User: The target is a constitutive methylated-DNA--protein-cysteine methyltransferase, a DNA repair protein, from Eubacteriales.

Target sequence: MSGYDLVTDSPTKRIYEAVKRIPKGHVATYGKIAEMAGDHRMARAVGNALHKNPDPEHIPCFRVVNAKGELAGAFAFGGEDVQAELLRADGVEVINGRVDLEKYGICVCGNLGKNSGRY

Starting minibinder, 67 residues: GARERLERVLYGFRNFQRLFVRPFLEDGAARKSPAERARFLRIARRNTRRYRRAARRALREIAREEQ

The two are predicted to dock like this:
Amino acid sequence: MSGYDLVTDSPTKRIYEAVKRIPKGHVATYGKIAEMAGDHRMARAVGNALHKNPDPEHIPCFRVVNAKGELAGAFAFGGEDVQAELLRADGVEVINGRVDLEKYGICVCGNLGKNSGRY
Amino acid sequence: GARERLERVLYGFRNFQRLFVRPFLEDGAARKSPAERARFLRIARRNTRRYRRAARRALREIAREEQ
């Protein structure tokens, strides 16, 4: 199946693959997903791709939040209140439409309990 | 425009069904507490009304643009 891997090198596919790497119980910012997809300047493209997610059951876009930890306010993930319920089912606390990124942000290295600001 | 807005509303409603409603029903509504069932119904009713209103608004705008 190697031929399929060669044709999957689009920015949008890299974005969806990055979102799939967010573990249950964690969130990532749009900027972090852009960085994981190969270019931290692509945060707007991340937002656009998440609004067109063809497989929301297996690409967990509800785990993506903005740089302040705020949820999406539009209908993209089934609405803000639905996104909050999905995150809570993951074990992520949502307070006033916001997630604590120090507690729930993905970490690229080190012990999560020692990390501040790394998300 | 109004057509793009309608597409976003329908996309959001599909995600609401696939990510919120379907899992609740498949996981067995009888296994949920009365409070959990009430919370589900409140969210589902509110979201359905929001999507219906938004879709109707977008359709009215499309109809006006085509006159």
């Amino acid at each position: 199946m190697s031929g399929y891997d060669l044709v999957t090198d689009s920015p949008t596919k890299r974005i969806y693959e990055a979102v799939k790497r967010i573990p249950k119980g964690h969130v990532a910012t749009y900027g972090k997903i852009a960085e994981m997809a190969g270019d931290h300047r692509m945060a707007r493209a991340v937002g656009n791709a998440l609004h067109k997610n063809p497989d929301p059951e297996h690409i967990p876009c509800f785990r993506v939040v903005n740089a302040k930890g705020e949820l999406a306010g539009a209908f993209a993930f089934g609405g803000e209140d639905v996104q909050a319920e999905l995150l809570r089912a993951d074990g992520v606390e949502v307070i006033n439409g916001r997630v604590d990124l120090e507690k729930y942000g993905i970490c690229v290295c080190g012990n999560l309990g020692k990390n501040s600001g790394r998300y | 425009g109004a057509r793009e807005r309608l597409e976003r509303v329908l996309y959001g409603f599909r995600n609401f069904q696939r990510l919120f409603v379907r899992p609740f029903l498949e996981d067995g509504a009888a296994r949920k507490s009365p409070a959990e069932r009430a919370r589900f119904l409140r969210i589902a009713r509110r979201n359905t009304r929001r999507y219906r209103r938004a879709a109707r608004r977008a359709l009215r705008e499309i109809a006006r643009e085509e006159q």

Where does the binder sit?

Reply: The site joins the target's stretch from H51 to E57, its loop from F77 to G79, and a helix bearing D81, V82, E85 and L86. All structures and outcomes here are computed, and none is measured experimentally.

The binder's first helix sets Y11, N15, R18 and L19 along that first stretch, with F16 and F20 against target V82. Its second helix brings Y51 to the loop, while R39 and R46 form salt bridges with target E85 and D81. Each variant is compared with the baseline, the best design so far.

User: What does F20I/I43F/N47V do?

Reply: It ranks worse, so the starting design remains the baseline. Binder F20 ordinarily rests against target V82 and E85, I43 against E85, and N47 only grazes the target. The variant cannot be placed with confidence, which leaves the responsible mutation unknown.

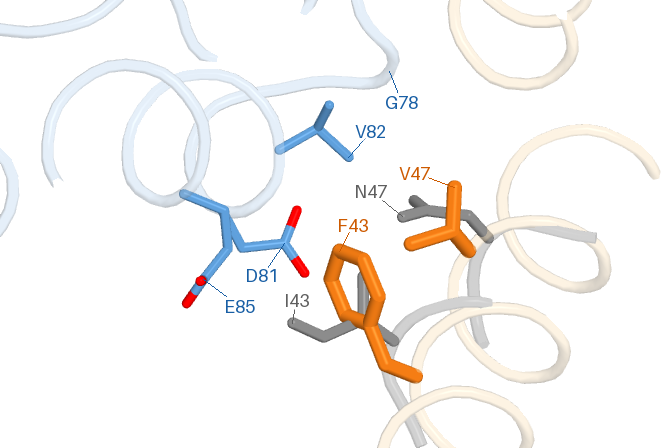
Binder mutations I43F/N47V near target G78, D81, V82 and E85, with old side chains gray, new ones orange and target residues blue. Each close-up shows one of several predicted models, with close polar atoms joined by dashes; a bond that most other predictions lack is treated as absent in the text.

User: How about L19I/A29G/Y51W?

Reply: Computed binding goes up, and this becomes the baseline. Binder I19 keeps leucine's contacts with target P56, E57 and L86 and adds F77. Binder W51 also meets F77, giving up tyrosine's packing and its hydrogen bonds to the backbone of target G78 and G79. Loop position 29 makes no steady contact.

Binder Y11 and F16 reach target F77 too, and F20 gains target L86, though R18 loses its salt bridge to target E57. Greater nonpolar burial may outweigh the lost polar bonds, but no single mutation can take the credit.

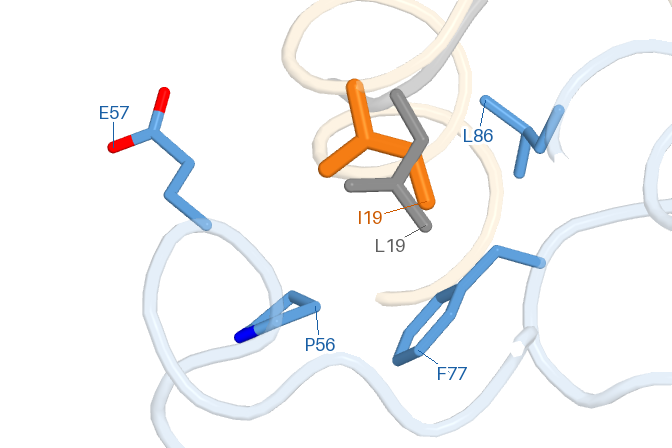
Binder mutation L19I with target P56, E57, F77 and L86.

User: What happens with N47S?

Reply: The variant is predicted to bind more weakly. In this baseline, N47 on the binder's second helix hydrogen-bonds to target D81 and the G79 backbone and touches V82. The shorter serine only brushes G78 and V82, apparently lacking the reach in this setting.

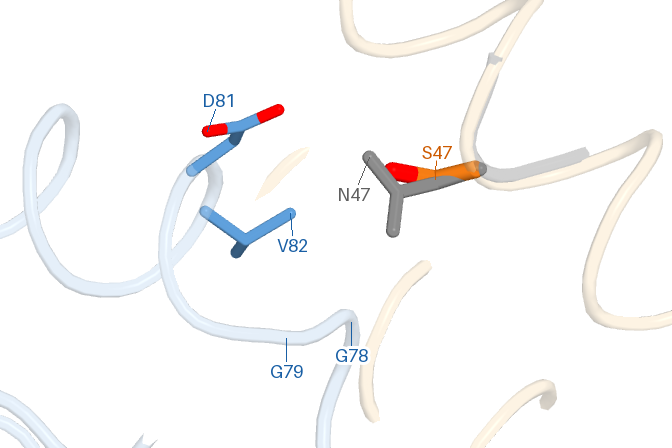
Binder mutation N47S beside target G78, G79, D81 and V82.

User: And G1S?

Reply: It ranks about the same and is not kept. Neither residue at the binder's N-terminus makes steady contact with the target.

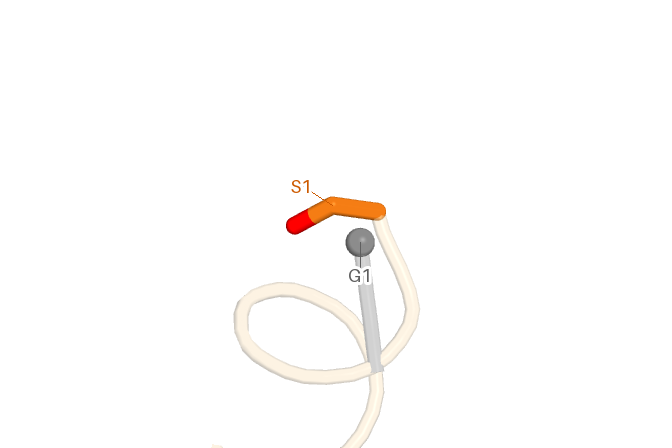
Binder mutation G1S, with no target residue close enough to draw.

User: What comes of I19L/W51Y?

Reply: Computed binding goes down. Binder L19 loses target F77 and L86, and Y51 trades F77 for packing and a backbone hydrogen bond at target G78. Binder Y11 and F16 also leave F77. Since G29 is still present, the earlier gain seems to depend on I19, W51 or both, and both stay.

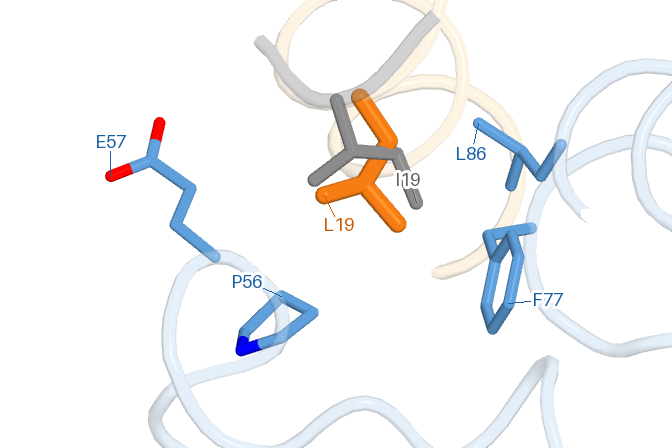
Binder mutation I19L among target P56, E57, F77 and L86.

User: How does F16L/I19M/I43V fare?

Reply: Its ranking is essentially unchanged, so the baseline stands. Binder L16 holds target V82 but loses F77, M19 holds target P56, E57 and F77 but loses L86, and V43 keeps isoleucine's partners. These positions appear to tolerate some exchange among nonpolar side chains, at least in this combination.

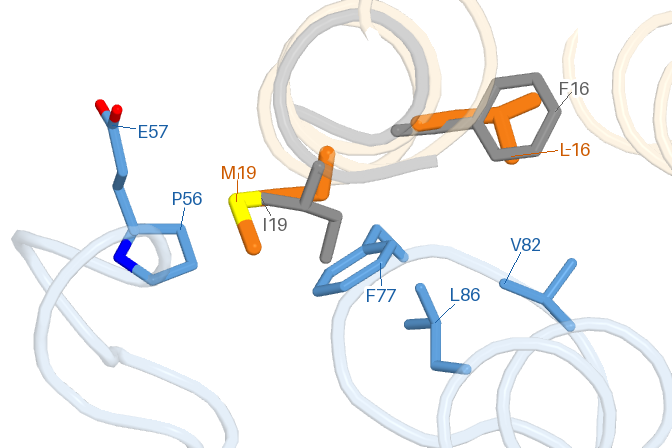
Binder mutations F16L/I19M with target P56, E57, F77, V82 and L86.

User: What about N47S/A54G?

Reply: This pair ranks worse. Binder S47 again loses the hydrogen bonds to target G79 and D81, and a new one from binder R50 to the target's G78 backbone apparently does not compensate. Binder position 54 has no steady contact either way, although glycine could make its helix less stable.

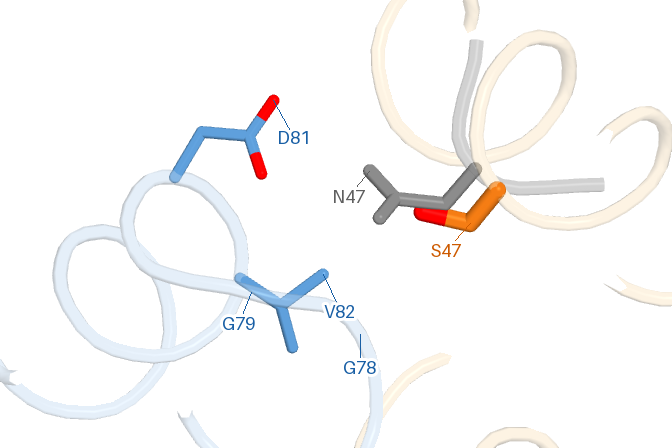
Binder mutation N47S near target G78, G79, D81 and V82.

User: And K32L/N47S?

Reply: Weaker binding is predicted, and neither mutation is kept. Binder S47 hydrogen-bonds to the backbone of target G78 in place of asparagine's contacts, while loop position 32 stays off the interface. Binder F24 gains target L86 and A89, and binder F40 gains E85, so added contacts do not guarantee a better ranking.

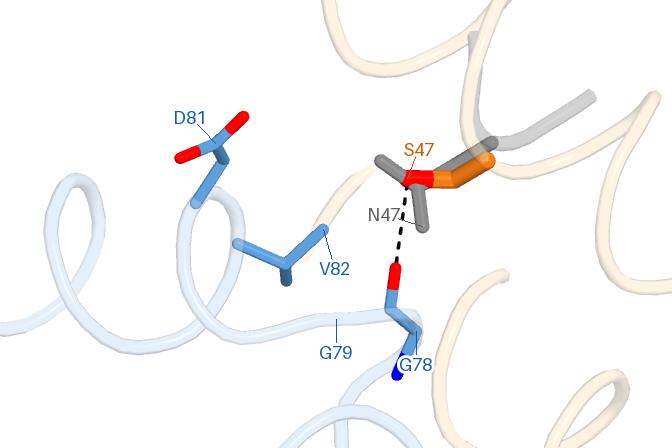
Binder mutation N47S alongside target G78, G79, D81 and V82.

User: What is the effect of F20Y?

Reply: It ranks worse than the baseline. On the binder's first helix, F20 lies against target V82, E85 and L86. Tyrosine loses L86, and binder I43 loses V82. The added hydroxyl may be awkward to bury beside these nonpolar side chains, shifting the ring.

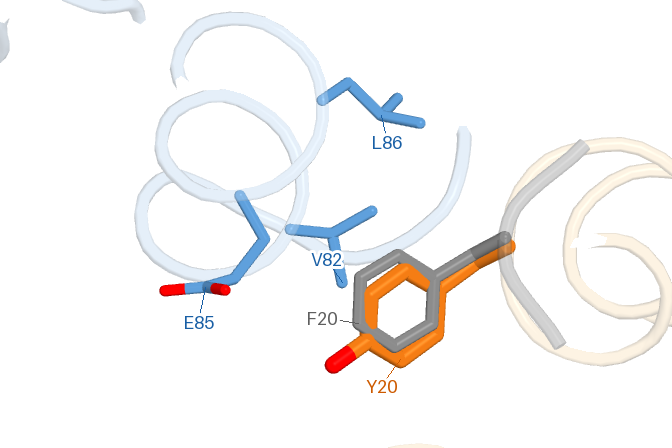
Binder mutation F20Y with target V82, E85 and L86.

User: What does W51L do?

Reply: Computed binding falls, so tryptophan stays. Binder W51 leans on target F77, whereas leucine only skims G78. Binder Y11 also loses F77, and N47 loses its hydrogen bonds to target G79 and D81. The large ring may help seat its neighbors against this loop.

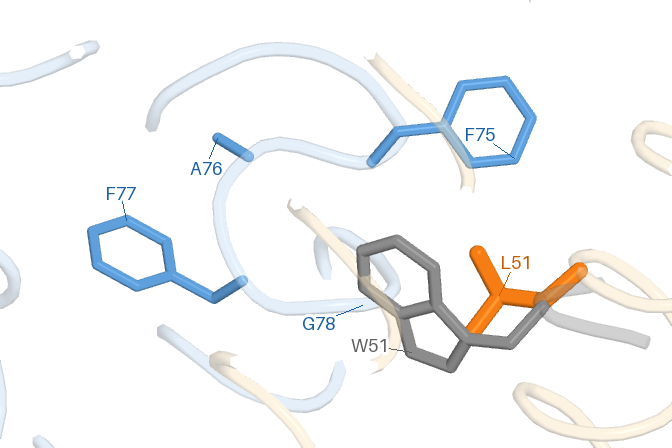
Binder mutation W51L near target F75, A76, F77 and G78.

User: And I43V alone?

Reply: Predicted binding holds about level, and the baseline keeps I43. The smaller valine still meets target D81 and V82 but loses E85. Binder N47 swaps its hydrogen bond to target D81 for one to the F77 backbone. Isoleucine's extra carbon seems to matter little.

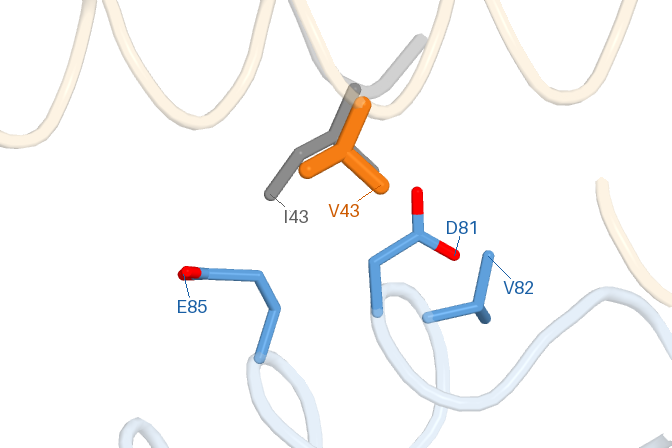
Binder mutation I43V beside target D81, V82 and E85.

User: How does F16R/R18K/R46K compare?

Reply: It ranks far worse, with no reliable bound arrangement. In the baseline, binder F16 touches target F77 and V82, R18 touches target E57, and R46 pairs with target D81. Both lysines preserve charge, so putting arginine into a nonpolar patch is the likeliest cause, though it is not tested alone.

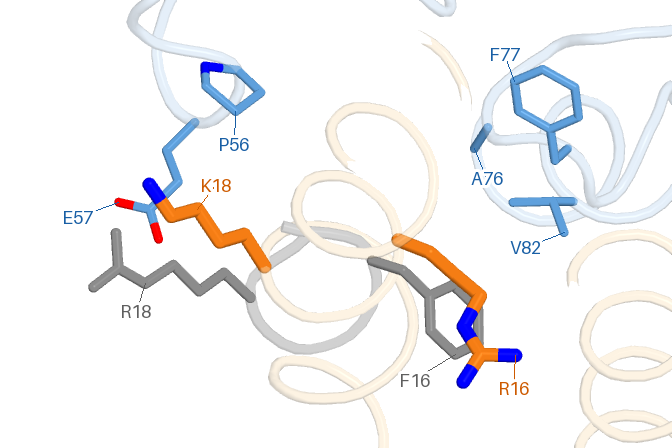
Binder mutations F16R/R18K with target P56, E57, A76, F77 and V82.

User: What about R8S/N47S?

Reply: This variant is predicted to bind more tightly and becomes the baseline. Binder S47 sits against target G78 and hydrogen-bonds to its backbone, replacing asparagine's bonds to G79 and D81. On the first helix, Y11, N15 and F16 let go of target F77, while Y11 gains packing with target N53, N15 bonds to that residue's backbone, and R18 reaches target P56.

Since N47S alone ranks worse, R8S makes the difference in this pairing. Yet binder position 8 has no steady contact before or after, so the contacts do not explain how.

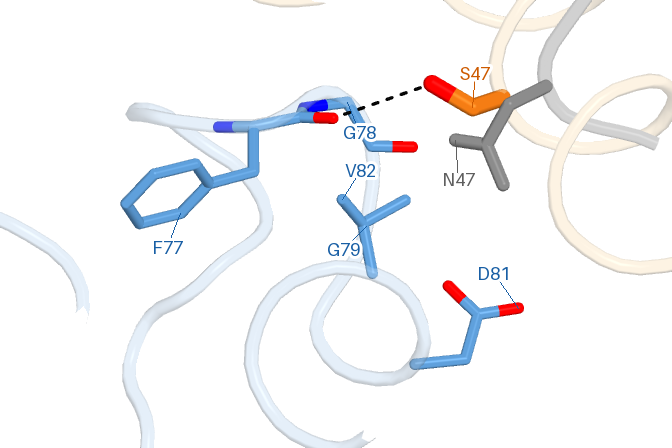
Binder mutation N47S with target F77, G78, G79, D81 and V82.

User: What happens with F40H?

Reply: It ranks better and is carried forward. On the binder's second helix, F40 has no steady target contact, and histidine makes only glancing contact with target E85. A more polar ring may suit that acidic neighbor, but so faint a contact explains little.

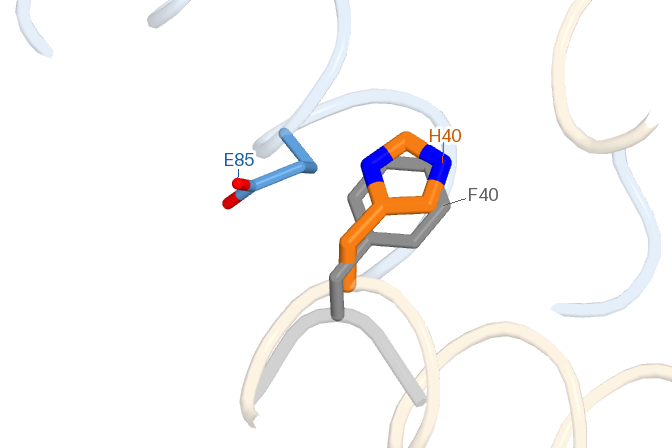
Binder mutation F40H near target E85.

User: And V9I?

Reply: Computed binding stays much the same, and V9 remains. This position on the binder's first helix does not steadily engage the target with either side chain.

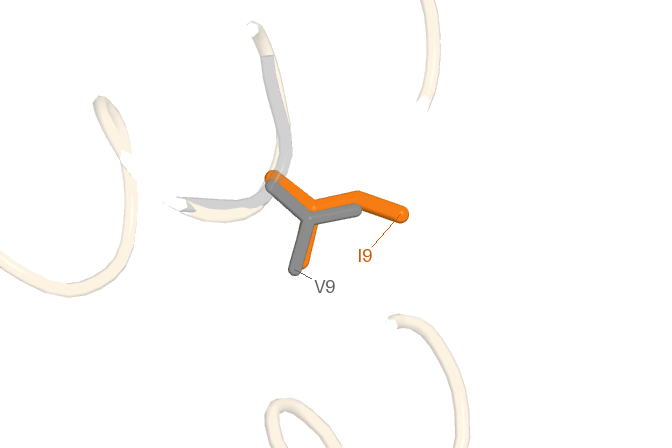
Binder mutation V9I, with no target residue near enough to show.

User: How does N15Y/I19Y/R39K do?

Reply: Computed binding drops sharply, and the binder's placement becomes uncertain. In the baseline, binder N15 bonds to the target's N53 backbone, I19 fits among target P56, F77 and L86, and R39 forms a salt bridge with target E85. The tyrosines may crowd the interface, but their effects cannot be separated from the lysine's.

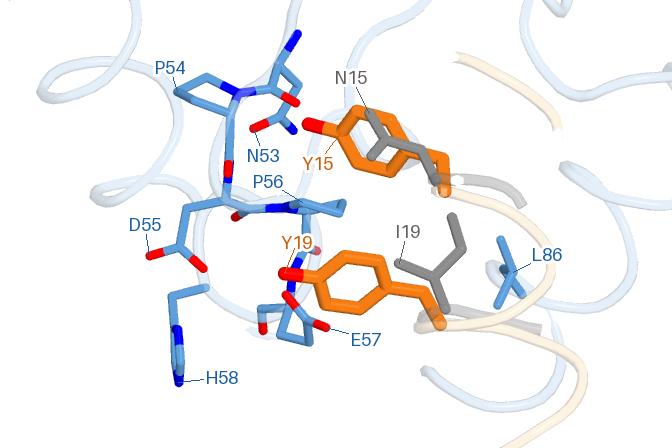
Binder mutations N15Y/I19Y laid onto the earlier design's pose, with target N53, P56, E57 and L86 among the residues drawn.

User: What does I19K do?

Reply: Much weaker binding is predicted, so I19 stays. No trustworthy complex emerges to show lysine's contacts. Isoleucine's partners, target P56, F77 and L86, are all nonpolar, which suggests a heavy cost for burying a charge there.

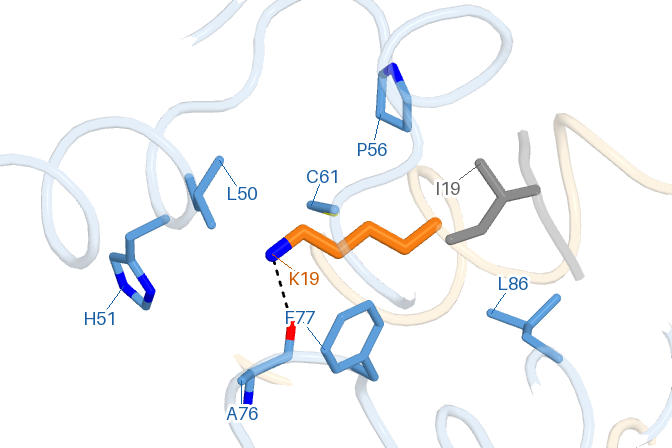
Binder mutation I19K amid target residues including P56, F77 and L86.

User: And F16Y/R39H?

Reply: It ranks far worse and is not kept. The prediction settles on no convincing complex. Tyrosine adds a hydroxyl where binder F16 meets target V82, while the shorter, mostly neutral histidine is unlikely to preserve the salt bridge from binder R39 to target E85. Either or both could be responsible.

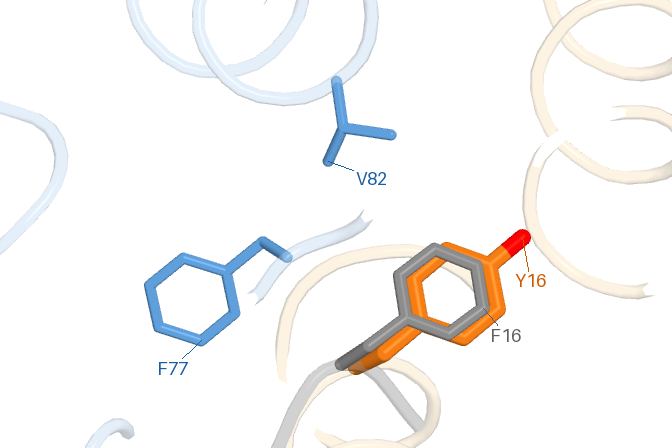
Binder mutation F16Y beside target F77 and V82.

User: Which design ranks best overall?

Reply: The one carrying R8S/L19I/A29G/F40H/N47S/Y51W. It ranks far better than the start, and its interface is predicted with confidence.

Its sequence: GARERLESVLYGFRNFQRIFVRPFLEDGGARKSPAERARHLRIARRSTRRWRRAARRALREIAREEQ

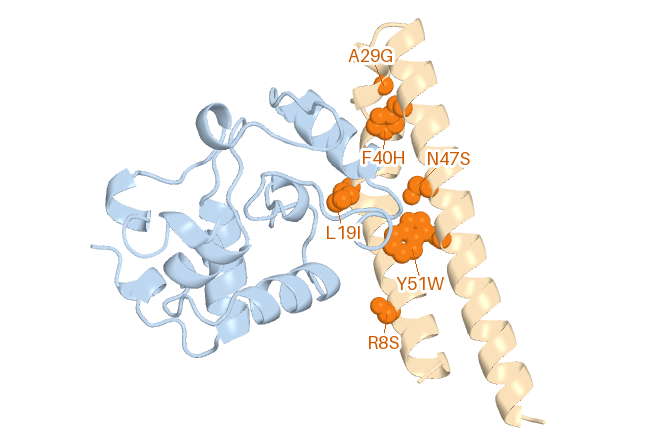
The whole final complex, with the target pale blue, the binder pale orange and side chains that differ from the start as orange spheres.

User: What does this target want from a binder?

Reply: The predictions favor a nonpolar center, with binder I19 among target P56, F77 and L86, binder F16 and F20 against target V82, and a large ring, W51, against target F77 and G78. Binder position 43 accepts isoleucine or valine, and L16 and M19 are tolerated together with V43.

Around that center, the favored design hydrogen-bonds to the target's backbone, through Y11 and N15 at target N53 and through S47 and R50 at target G78. Its arginines meet the target's acids: R18 pairs with E57, R39 with E85, and R46 and R50 with D81, though none of these arginines is tested alone. Histidine is preferred to phenylalanine at binder position 40, and serine at 47 is favored only alongside R8S.

The predictions argue against lysine at binder position 19, tyrosine at 20 and leucine at 51. Less certainly, because the evidence comes from combined mutations, they also disfavor arginine or tyrosine at 16, tyrosines at 15 and 19, and replacing R39.